An antibody Fv against a Haloferacales ArsR family regulator

The starting design was an antibody Fv that sat against an ArsR family transcriptional regulator from Haloferacales. Its heavy chain covered two helices and their connecting loop, while its light chain reached toward the target's N-terminus.

The target sequence: MRLRRPTDFLILDVLSDGERNTGANIADLIERDRGYVNTQLPTIEDQGFVKKIGPHQNSGLYQITPLGIAAVQKQSLYSESEDEFETAIRELADQIEITRPSVTIHK

The starting design: VH: QITLKESGPTLVKPTQTLTLTCTVSGFSLTDYSVHWIRQPPGKALEWLGVISFSDRKRYNAAFMSRLTITKDNSKNQVVLTMNNMDPVDTATYYCARTIGESPALGYWGQGTLVTVSS VL: DIQMTQSPSSLSASVGDRVTITCKASQDIIEELAWYQQKPGKAPKLLIYDADSRATGVPDRFSGSGYGTDFTFTISSLQPEDIATYFCQQSYNFPYTFGQGTKLEIK

Modelled complex:
């Protein structure tokens, strides 16, 4: 696992409400460069912390996974032991469910 | 190759407005912020401000009342404007960009010495 | 604003010596600290970012460590070309702030 502290954890934290977002919006929210965030999002996705949201291949939208939420929760462990971090986040991720928002229309 | 280069006057009289241009190459101003930093002779570096990829601006409060940063993305230019120059503003002025994987400033212009005197 | 207190302000050492410079932040900046080398008439050159990561092309004799408020920069074996002023800088919050510098001279 390779995550840049603090910036990659800031990316994941902004996405931790479970909503979809673009690299540009994430960059603005964390006050980092869009070029960096756009370079990091595919790398973070390849490690399973976020996923691209379709149907278009190049939608630019990302959403956090249960593993990504677990990484934010355990981020202090990352600097101490990467092996313990990886084990802890995989165990915690099994207990995380991300649900879609629902819409209620009142007459 | 990422480059930044400062250009503008090297001599300014007190009370005049300084205008410096940072011309960038090798990256897009729609992807990266550009920072302005200055260094008075023999003294520490001072961060002046930043203009973000999305045109948001942050200024050091010490200079906020007289400092403006603007940019033209199509010309690859970032402009620093500082009003009411004083001899204490004599410094080398730099523009800079991050290294990408960190907010650390890895790409600097060569700097331009601006002298403020009668 | 986050103040960066750097020590010593000047240092004289022999070729081959181990050189240590410290930097203290006025508040927790986690690992968002960089070290720069500056030679007379030149722009700063980034040596270390994220407290302990060497920038591309920087020799192995340069290293950094620290987390939170206390940071250390080390040259393991001083070379003649290392004559310069060295600065720490935090990138945790705006405004970015710099240490006053350490002027390093060779005996």
């Amino acid at each position: 696992m390779r995550l840049r502290r603090p910036t990659d954890f800031l990316i994941l934290d902004v996405l931790s409400d479970g909503e979809r977002n673009t690299g540009a919006n994430i960059a603005d929210l964390i006050e980092r460069d869009r070029g960096y965030v756009n370079t990091q999002l595919p790398t973070i996705e390849d490690q399973g912390f976020v996923k691209k949201i379709g149907p278009h291949q190049n939608s630019g939208l990302y959403q956090i996974t249960p593993l990504g939420i677990a990484a934010v929760q355990k981020q202090s462990l990352y600097s101490e032991s990467e092996d313990e971090f990886e084990t802890a986040i995989r165990e915690l991720a099994d207990q995380i469910e991300i649900t879609r928002p629902s819409v209620t229309i009142h007459k | 190759q990422i480059t930044l280069k400062e250009s503008g006057p090297t001599l300014v009289k007190p009370t005049q407005t300084l205008t410096l241009t940072c011309t960038v190459s090798g990256f897009s101003l729609t992807d990266y912020s550009v920072h302005w930093i200055r260094q008075p002779p023999g003294k520490a570096l001072e961060w002046l401000g930043v203009i973000s990829f999305s045109d948001r601006k942050r200024y050091n409060a010490a200079f906020m009342s007289r400092l403006t940063i603007t940019k033209d993305n199509s010309k690859n230019q970032v402009v620093l404007t500082m009003n009411n120059m004083d001899p204490v503003d004599t410094a080398t002025y730099y523009c800079a960009r991050t290294i990408g994987e960190s907010p650390a400033l890895g790409y600097w212009g060569q700097g331009t010495l601006v002298t403020v005197s009668s | 604003d986050i103040q960066m207190t750097q020590s010593p302000s000047s240092l004289s050492a022999s070729v081959g010596d181990r050189v240590t410079i410290t930097c203290k932040a006025s508040q927790d900046i986690i690992e968002e600290l960089a070290w720069y080398q500056q030679k007379p008439g030149k722009a700063p050159k980034l040596l270390i970012y994220d407290a302990d990561s060497r920038a591309t092309g920087v020799p192995d004799r340069f290293s950094g460590s620290g987390y939170g408020t206390d940071f250390t920069f080390t040259i393991s074996s001083l070379q003649p070309e290392d004559i310069a002023t060295y600065f720490c800088q935090q990138s945790y919050n705006f405004p970015y702030t710099f240490g006053q510098g350490t002027k390093l001279e060779i005996k």

Numbering runs sequentially along each chain, and binder residues are marked heavy or light. Heavy D31 formed a salt bridge with target R34, heavy S33 and T98 hydrogen-bonded to target D33, and heavy R56 and R58 paired with target D28 and E31. Light E31 and E32 paired with target R5 and R32. All structures and binding outcomes here were computed, not measured.

The first variant made the change heavy G100A, at a glycine that grazed target Y36. Predicted affinity decreased, and the starting design remained the running best. No reliable pose emerged to explain why.

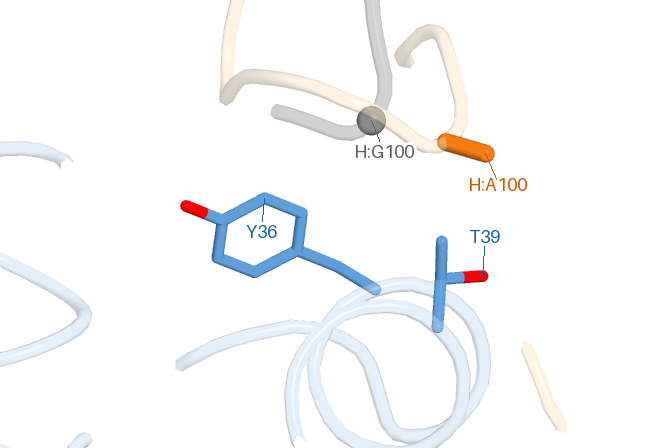
Heavy G100A is shown with the old side chain gray, the new one orange, and target Y36 and T39 blue. The close-ups each come from a single predicted structure, whose polar contacts are dashed; the text counts only contacts that most of the models share.

Next, heavy G100D + light N93E altered the same glycine and an asparagine with no lasting target contact. The modelled interaction got much weaker. The complex could not be placed with confidence, and neither new acid could be singled out.

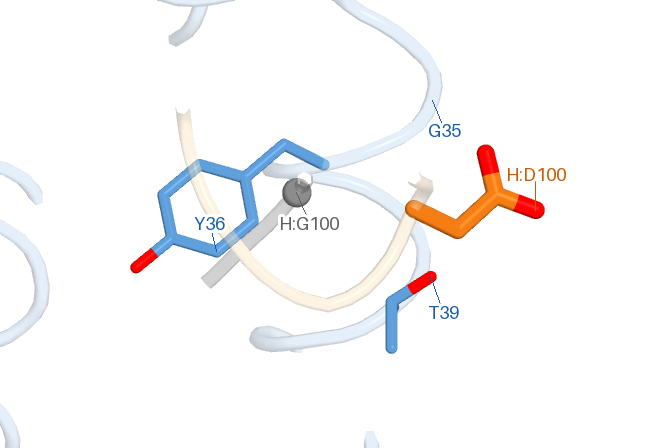
Heavy G100D is shown with target G35, Y36 and T39.

Heavy S102G removed a side chain that had no regular partner on the target. Predicted affinity was lower. The glycine found no partner either, so contacts did not explain the loss.

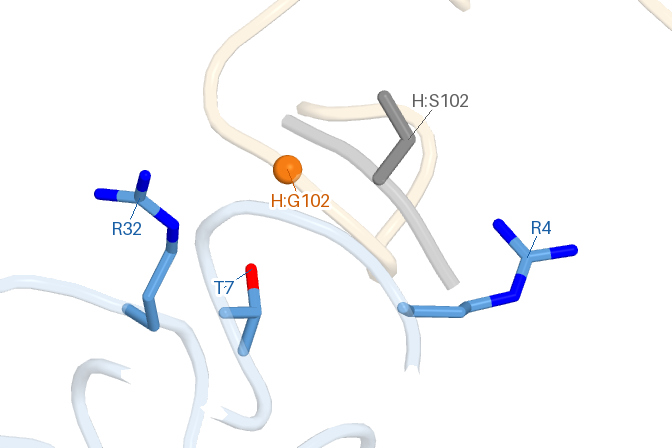
Heavy S102G is shown with target R4, T7 and R32.

Heavy F53L replaced a ring lying against target A24, A27, D28 and R34. Predicted affinity decreased sharply. The pose became uncertain, perhaps because leucine could not cover this patch as the broad phenyl ring had.

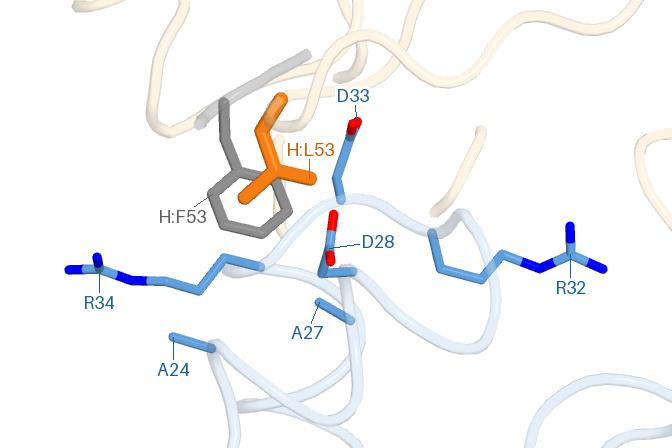
Heavy F53L is shown with target A24, A27, D28 and R34.

Heavy Y32L exchanged another ring, one resting on target D33 and G35. The modelled interaction was far weaker, with no dependable pose. Glycine leaves a helix's backbone exposed, and a flat ring probably suited that surface better than a branched side chain.

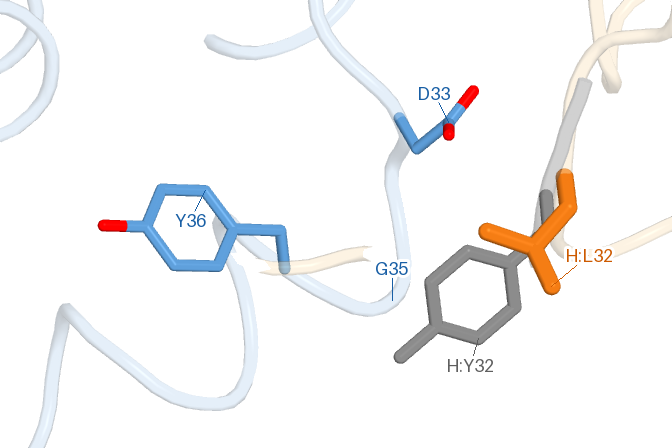
Heavy Y32L is shown with target D33, G35 and Y36.

Heavy Y32F + heavy G100A took the hydroxyl off that tyrosine and added a methyl beside target Y36. Predicted affinity was much lower, and the pose was unresolved. The loss exceeded that from the alanine alone, hinting that the hydroxyl mattered.

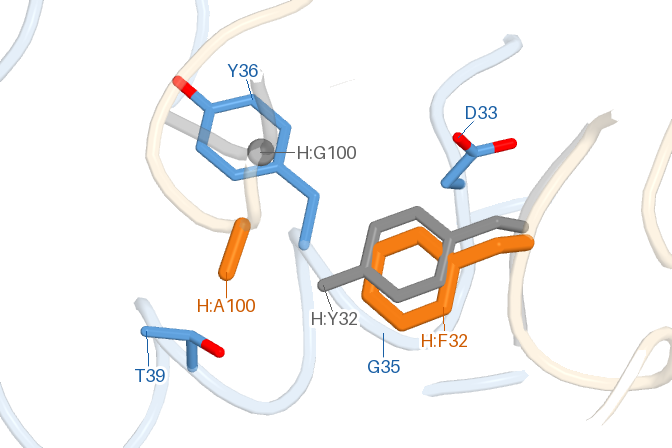
Heavy Y32F + heavy G100A is shown with target D33, G35, Y36 and T39.

Light I30M changed a CDR-L1 residue that made no consistent contact. Predicted affinity increased greatly, and this variant became the running best. The methionine lay against target R5 and P6, presumably because its longer, flexible chain could reach their nonpolar carbons. Light E32 gained a hydrogen bond to target T7, light Y67 met target R5, and heavy P103 took over from heavy E101 in packing against target Y36. Heavy T30 lost its backbone hydrogen bond to target R34.

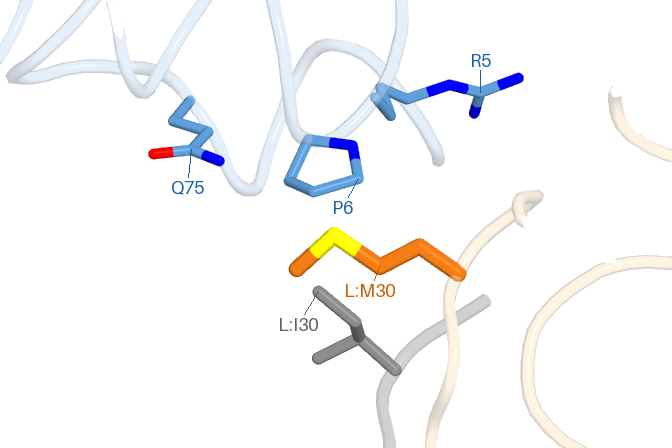
Light I30M is shown with target R5, P6 and Q75.

On that background came heavy F53Y + heavy R58Y + heavy P103W. The phenylalanine had touched target A27, D28 and R34, the arginine had paired with target E31, and the proline had met target R32 and Y36. The modelled interaction got far weaker, leaving no trustworthy pose. Added bulk or the missing charge could have been responsible.

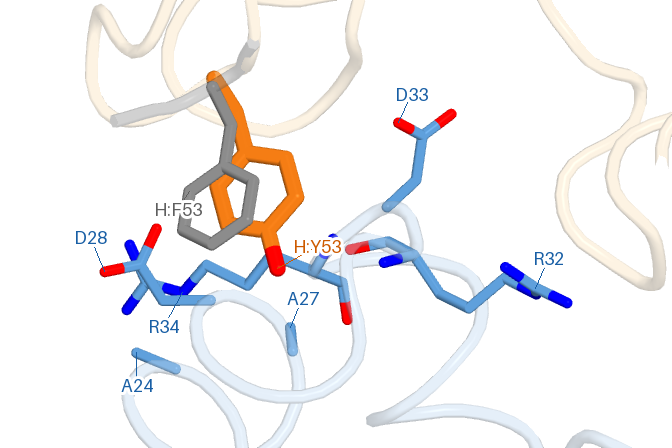
Heavy F53Y is laid onto the earlier design's pose, near target A27, D28 and R34.

Light E32H replaced a glutamate that touched target P6, hydrogen-bonded to T7 and formed a salt bridge with R32. A large decrease in predicted affinity followed. The pose was unreliable, but a mostly neutral histidine would plausibly be a poor substitute opposite arginine.

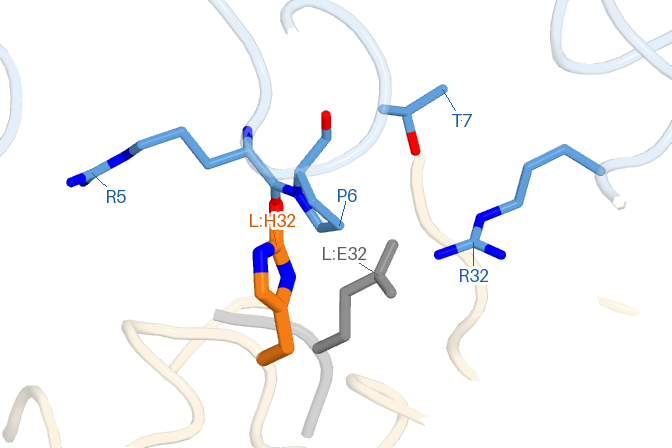
Light E32H is shown with target R5, P6, T7 and R32.

Heavy S102G + light S53D changed two serines, the first brushing target Y36 and the second target R2 and R4. Predicted affinity was higher, and both changes entered the running best. Light D53 formed salt bridges with both arginines, and light D52 gained one with target R2. The glycine still only brushed target Y36, while heavy P103 let go of target R32. Charge pairing seemed the likelier cause, though the changes came together.

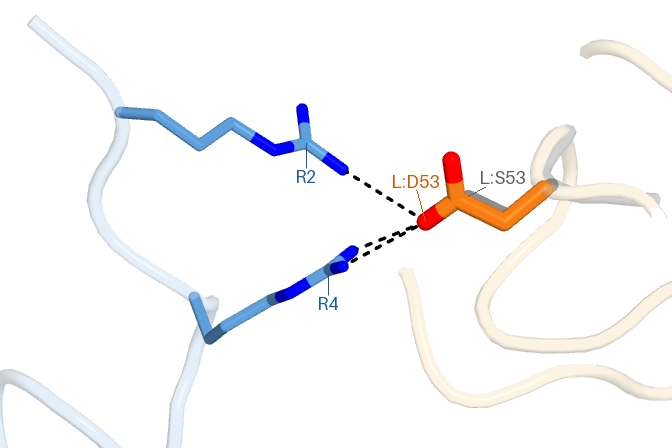
Light S53D is shown with target R2 and R4.

Heavy G100A was then made on this new background, where the glycine skimmed target Y36 and T39. Predicted affinity was essentially unchanged, and the change was not kept. The alanine's backbone hydrogen-bonded to target T39 without evident benefit. Its earlier cost apparently depended on the surrounding design.

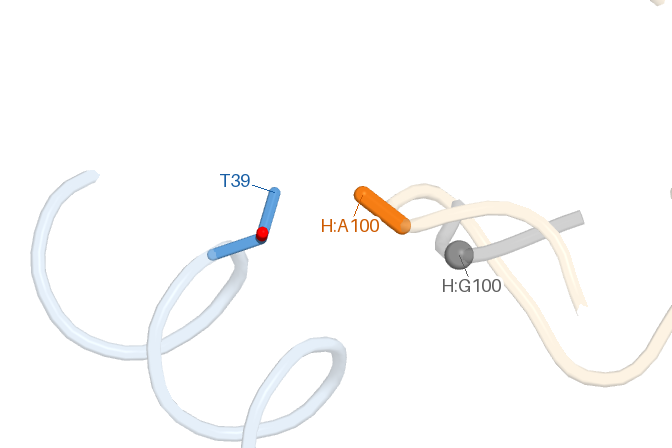
Heavy G100A is shown with target T39.

Heavy G100D + light D53I altered that glycine along with the aspartate bridging target R2 and R4. The modelled interaction became much weaker. Heavy D100 hardly reached the target, light I53 held no contact, and light D52 lost its salt bridge. Light E31 and Y67 also stopped packing against target R4 and S79, respectively. Lost charge pairing may have contributed, but so may heavy D100, which had figured in an earlier large loss.

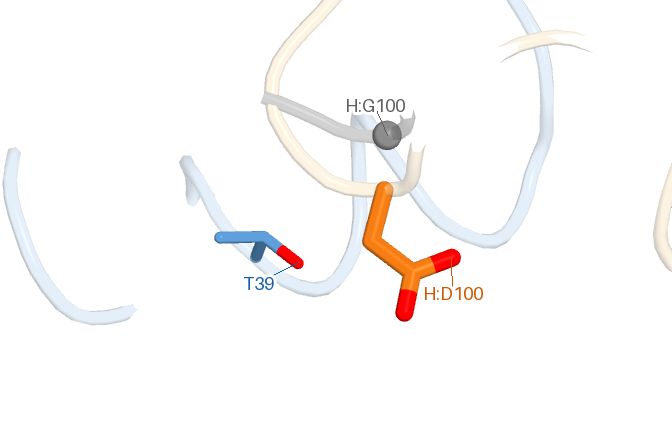
Heavy G100D is shown with target T39.

Heavy E101L + light D53W replaced a glutamate at the edge of target Y36 and the same bridging aspartate. Predicted affinity was far lower, and no clear pose was found. Trading two acids for hydrophobic groups probably suited the arginine-rich N-terminus poorly.

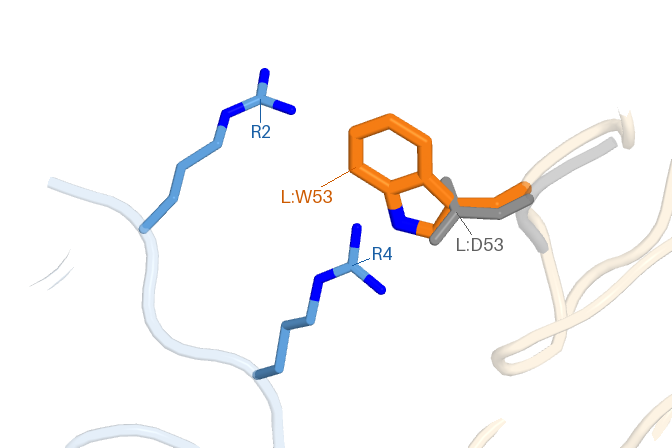
Light D53W is shown with target R2 and R4.

Heavy S33G + heavy G102S + light D53S removed a serine that hydrogen-bonded to target D33 through both side chain and backbone. It also restored serine at the glycine near target Y36 and the aspartate paired with target R2 and R4. Predicted affinity stayed about level, so the running best stood. Heavy G33 kept the backbone bond, while the salt bridges from light position 53 disappeared. Since undoing the earlier gain cost nothing evident, heavy S33G may have compensated.

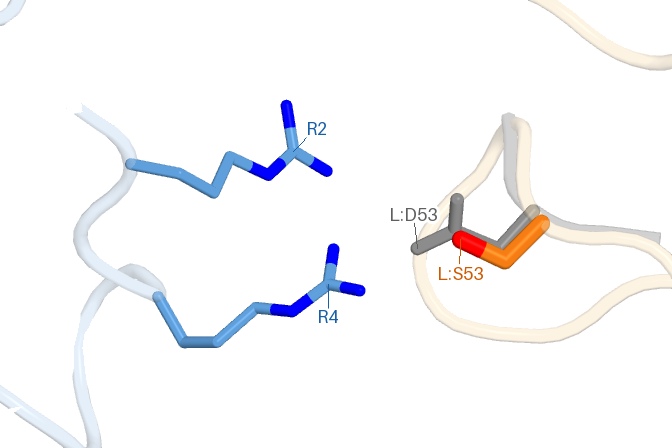
Light D53S is shown with target R2 and R4.

Heavy S33G + heavy G100A + light Y96W changed the serine on target D33, the glycine near target Y36 and T39, and a tyrosine without a stable contact. The modelled interaction got stronger, and all three were carried forward. Heavy G33 retained its backbone bond, heavy A100 made one to target T39, and light W96 had no steady partner. The alanine alone had been neutral, so the gain probably involved the other changes or the combination.

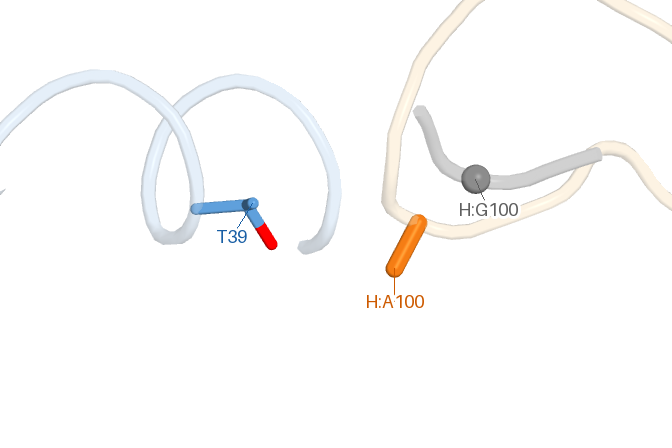
Heavy G100A is shown with target T39.

Heavy G33P + light Y92T replaced the glycine bonded to target D33 and a tyrosine resting on target P6. Predicted affinity decreased steeply. The proline touched target D33 but, lacking an amide hydrogen, made no backbone bond, and the threonine fell short of target P6. Heavy Y32 also lost contact with target D33, and light E32 its bond to target T7. Either change could have done the damage.

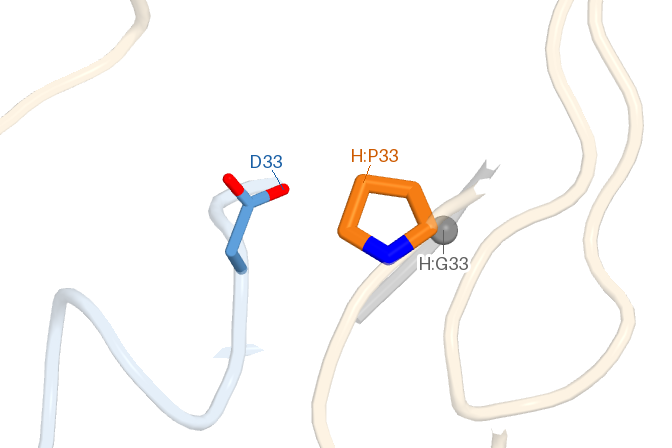
Heavy G33P is shown with target D33.

Heavy P103L replaced a proline lying against target Y36. The modelled interaction was about as strong as before, and the proline stayed. Leucine reached target R32 as well as Y36, but the extra contact brought no clear gain.

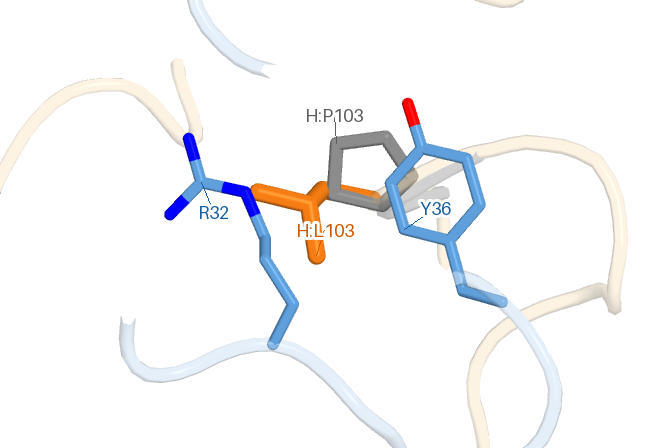
Heavy P103L is shown with target R32 and Y36.

The best design overall carried heavy S33G + heavy G100A + heavy S102G + light I30M + light S53D + light Y96W. Its interface was modelled with confidence, and its predicted affinity was far higher than at the start.

The final design: VH: QITLKESGPTLVKPTQTLTLTCTVSGFSLTDYGVHWIRQPPGKALEWLGVISFSDRKRYNAAFMSRLTITKDNSKNQVVLTMNNMDPVDTATYYCARTIAEGPALGYWGQGTLVTVSS VL: DIQMTQSPSSLSASVGDRVTITCKASQDIMEELAWYQQKPGKAPKLLIYDADDRATGVPDRFSGSGYGTDFTFTISSLQPEDIATYFCQQSYNFPWTFGQGTKLEIK

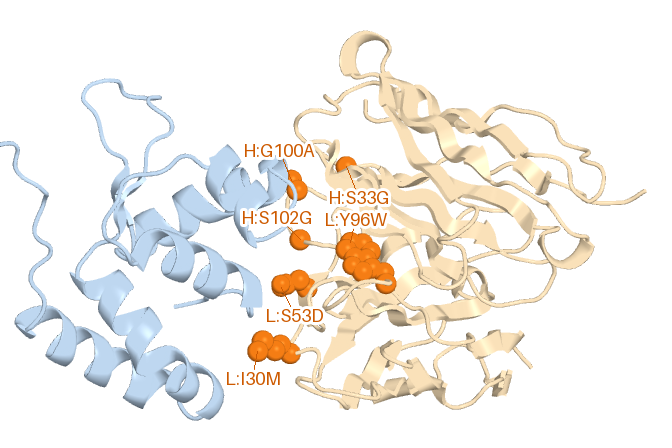
The final complex is shown with the target pale blue, the binder pale orange, and side chains that differ from the start as orange spheres.

Against this target, the predictions favored a light chain that met the basic N-terminus with acids. Light E31, D50, D52 and D53 faced target R2, R4 and R5, while light E32 held target T7 and R32. Methionine at light position 30, against target R5 and P6, gave the clearest single gain, and light Y92 also covered that proline.

On the heavy chain, they favored the aromatic rings of Y32 and F53, an acid at position 31 for target R34, and arginines at positions 56 and 58 for target D28 and E31. Heavy position 33 did best as a small residue whose backbone could bond to target D33. The changes to avoid were leucine in place of either ring and histidine at light position 32. Less certainly, since they came with other changes, the predictions also disfavored proline at heavy position 33, aspartate at heavy position 100 and hydrophobic residues at light position 53.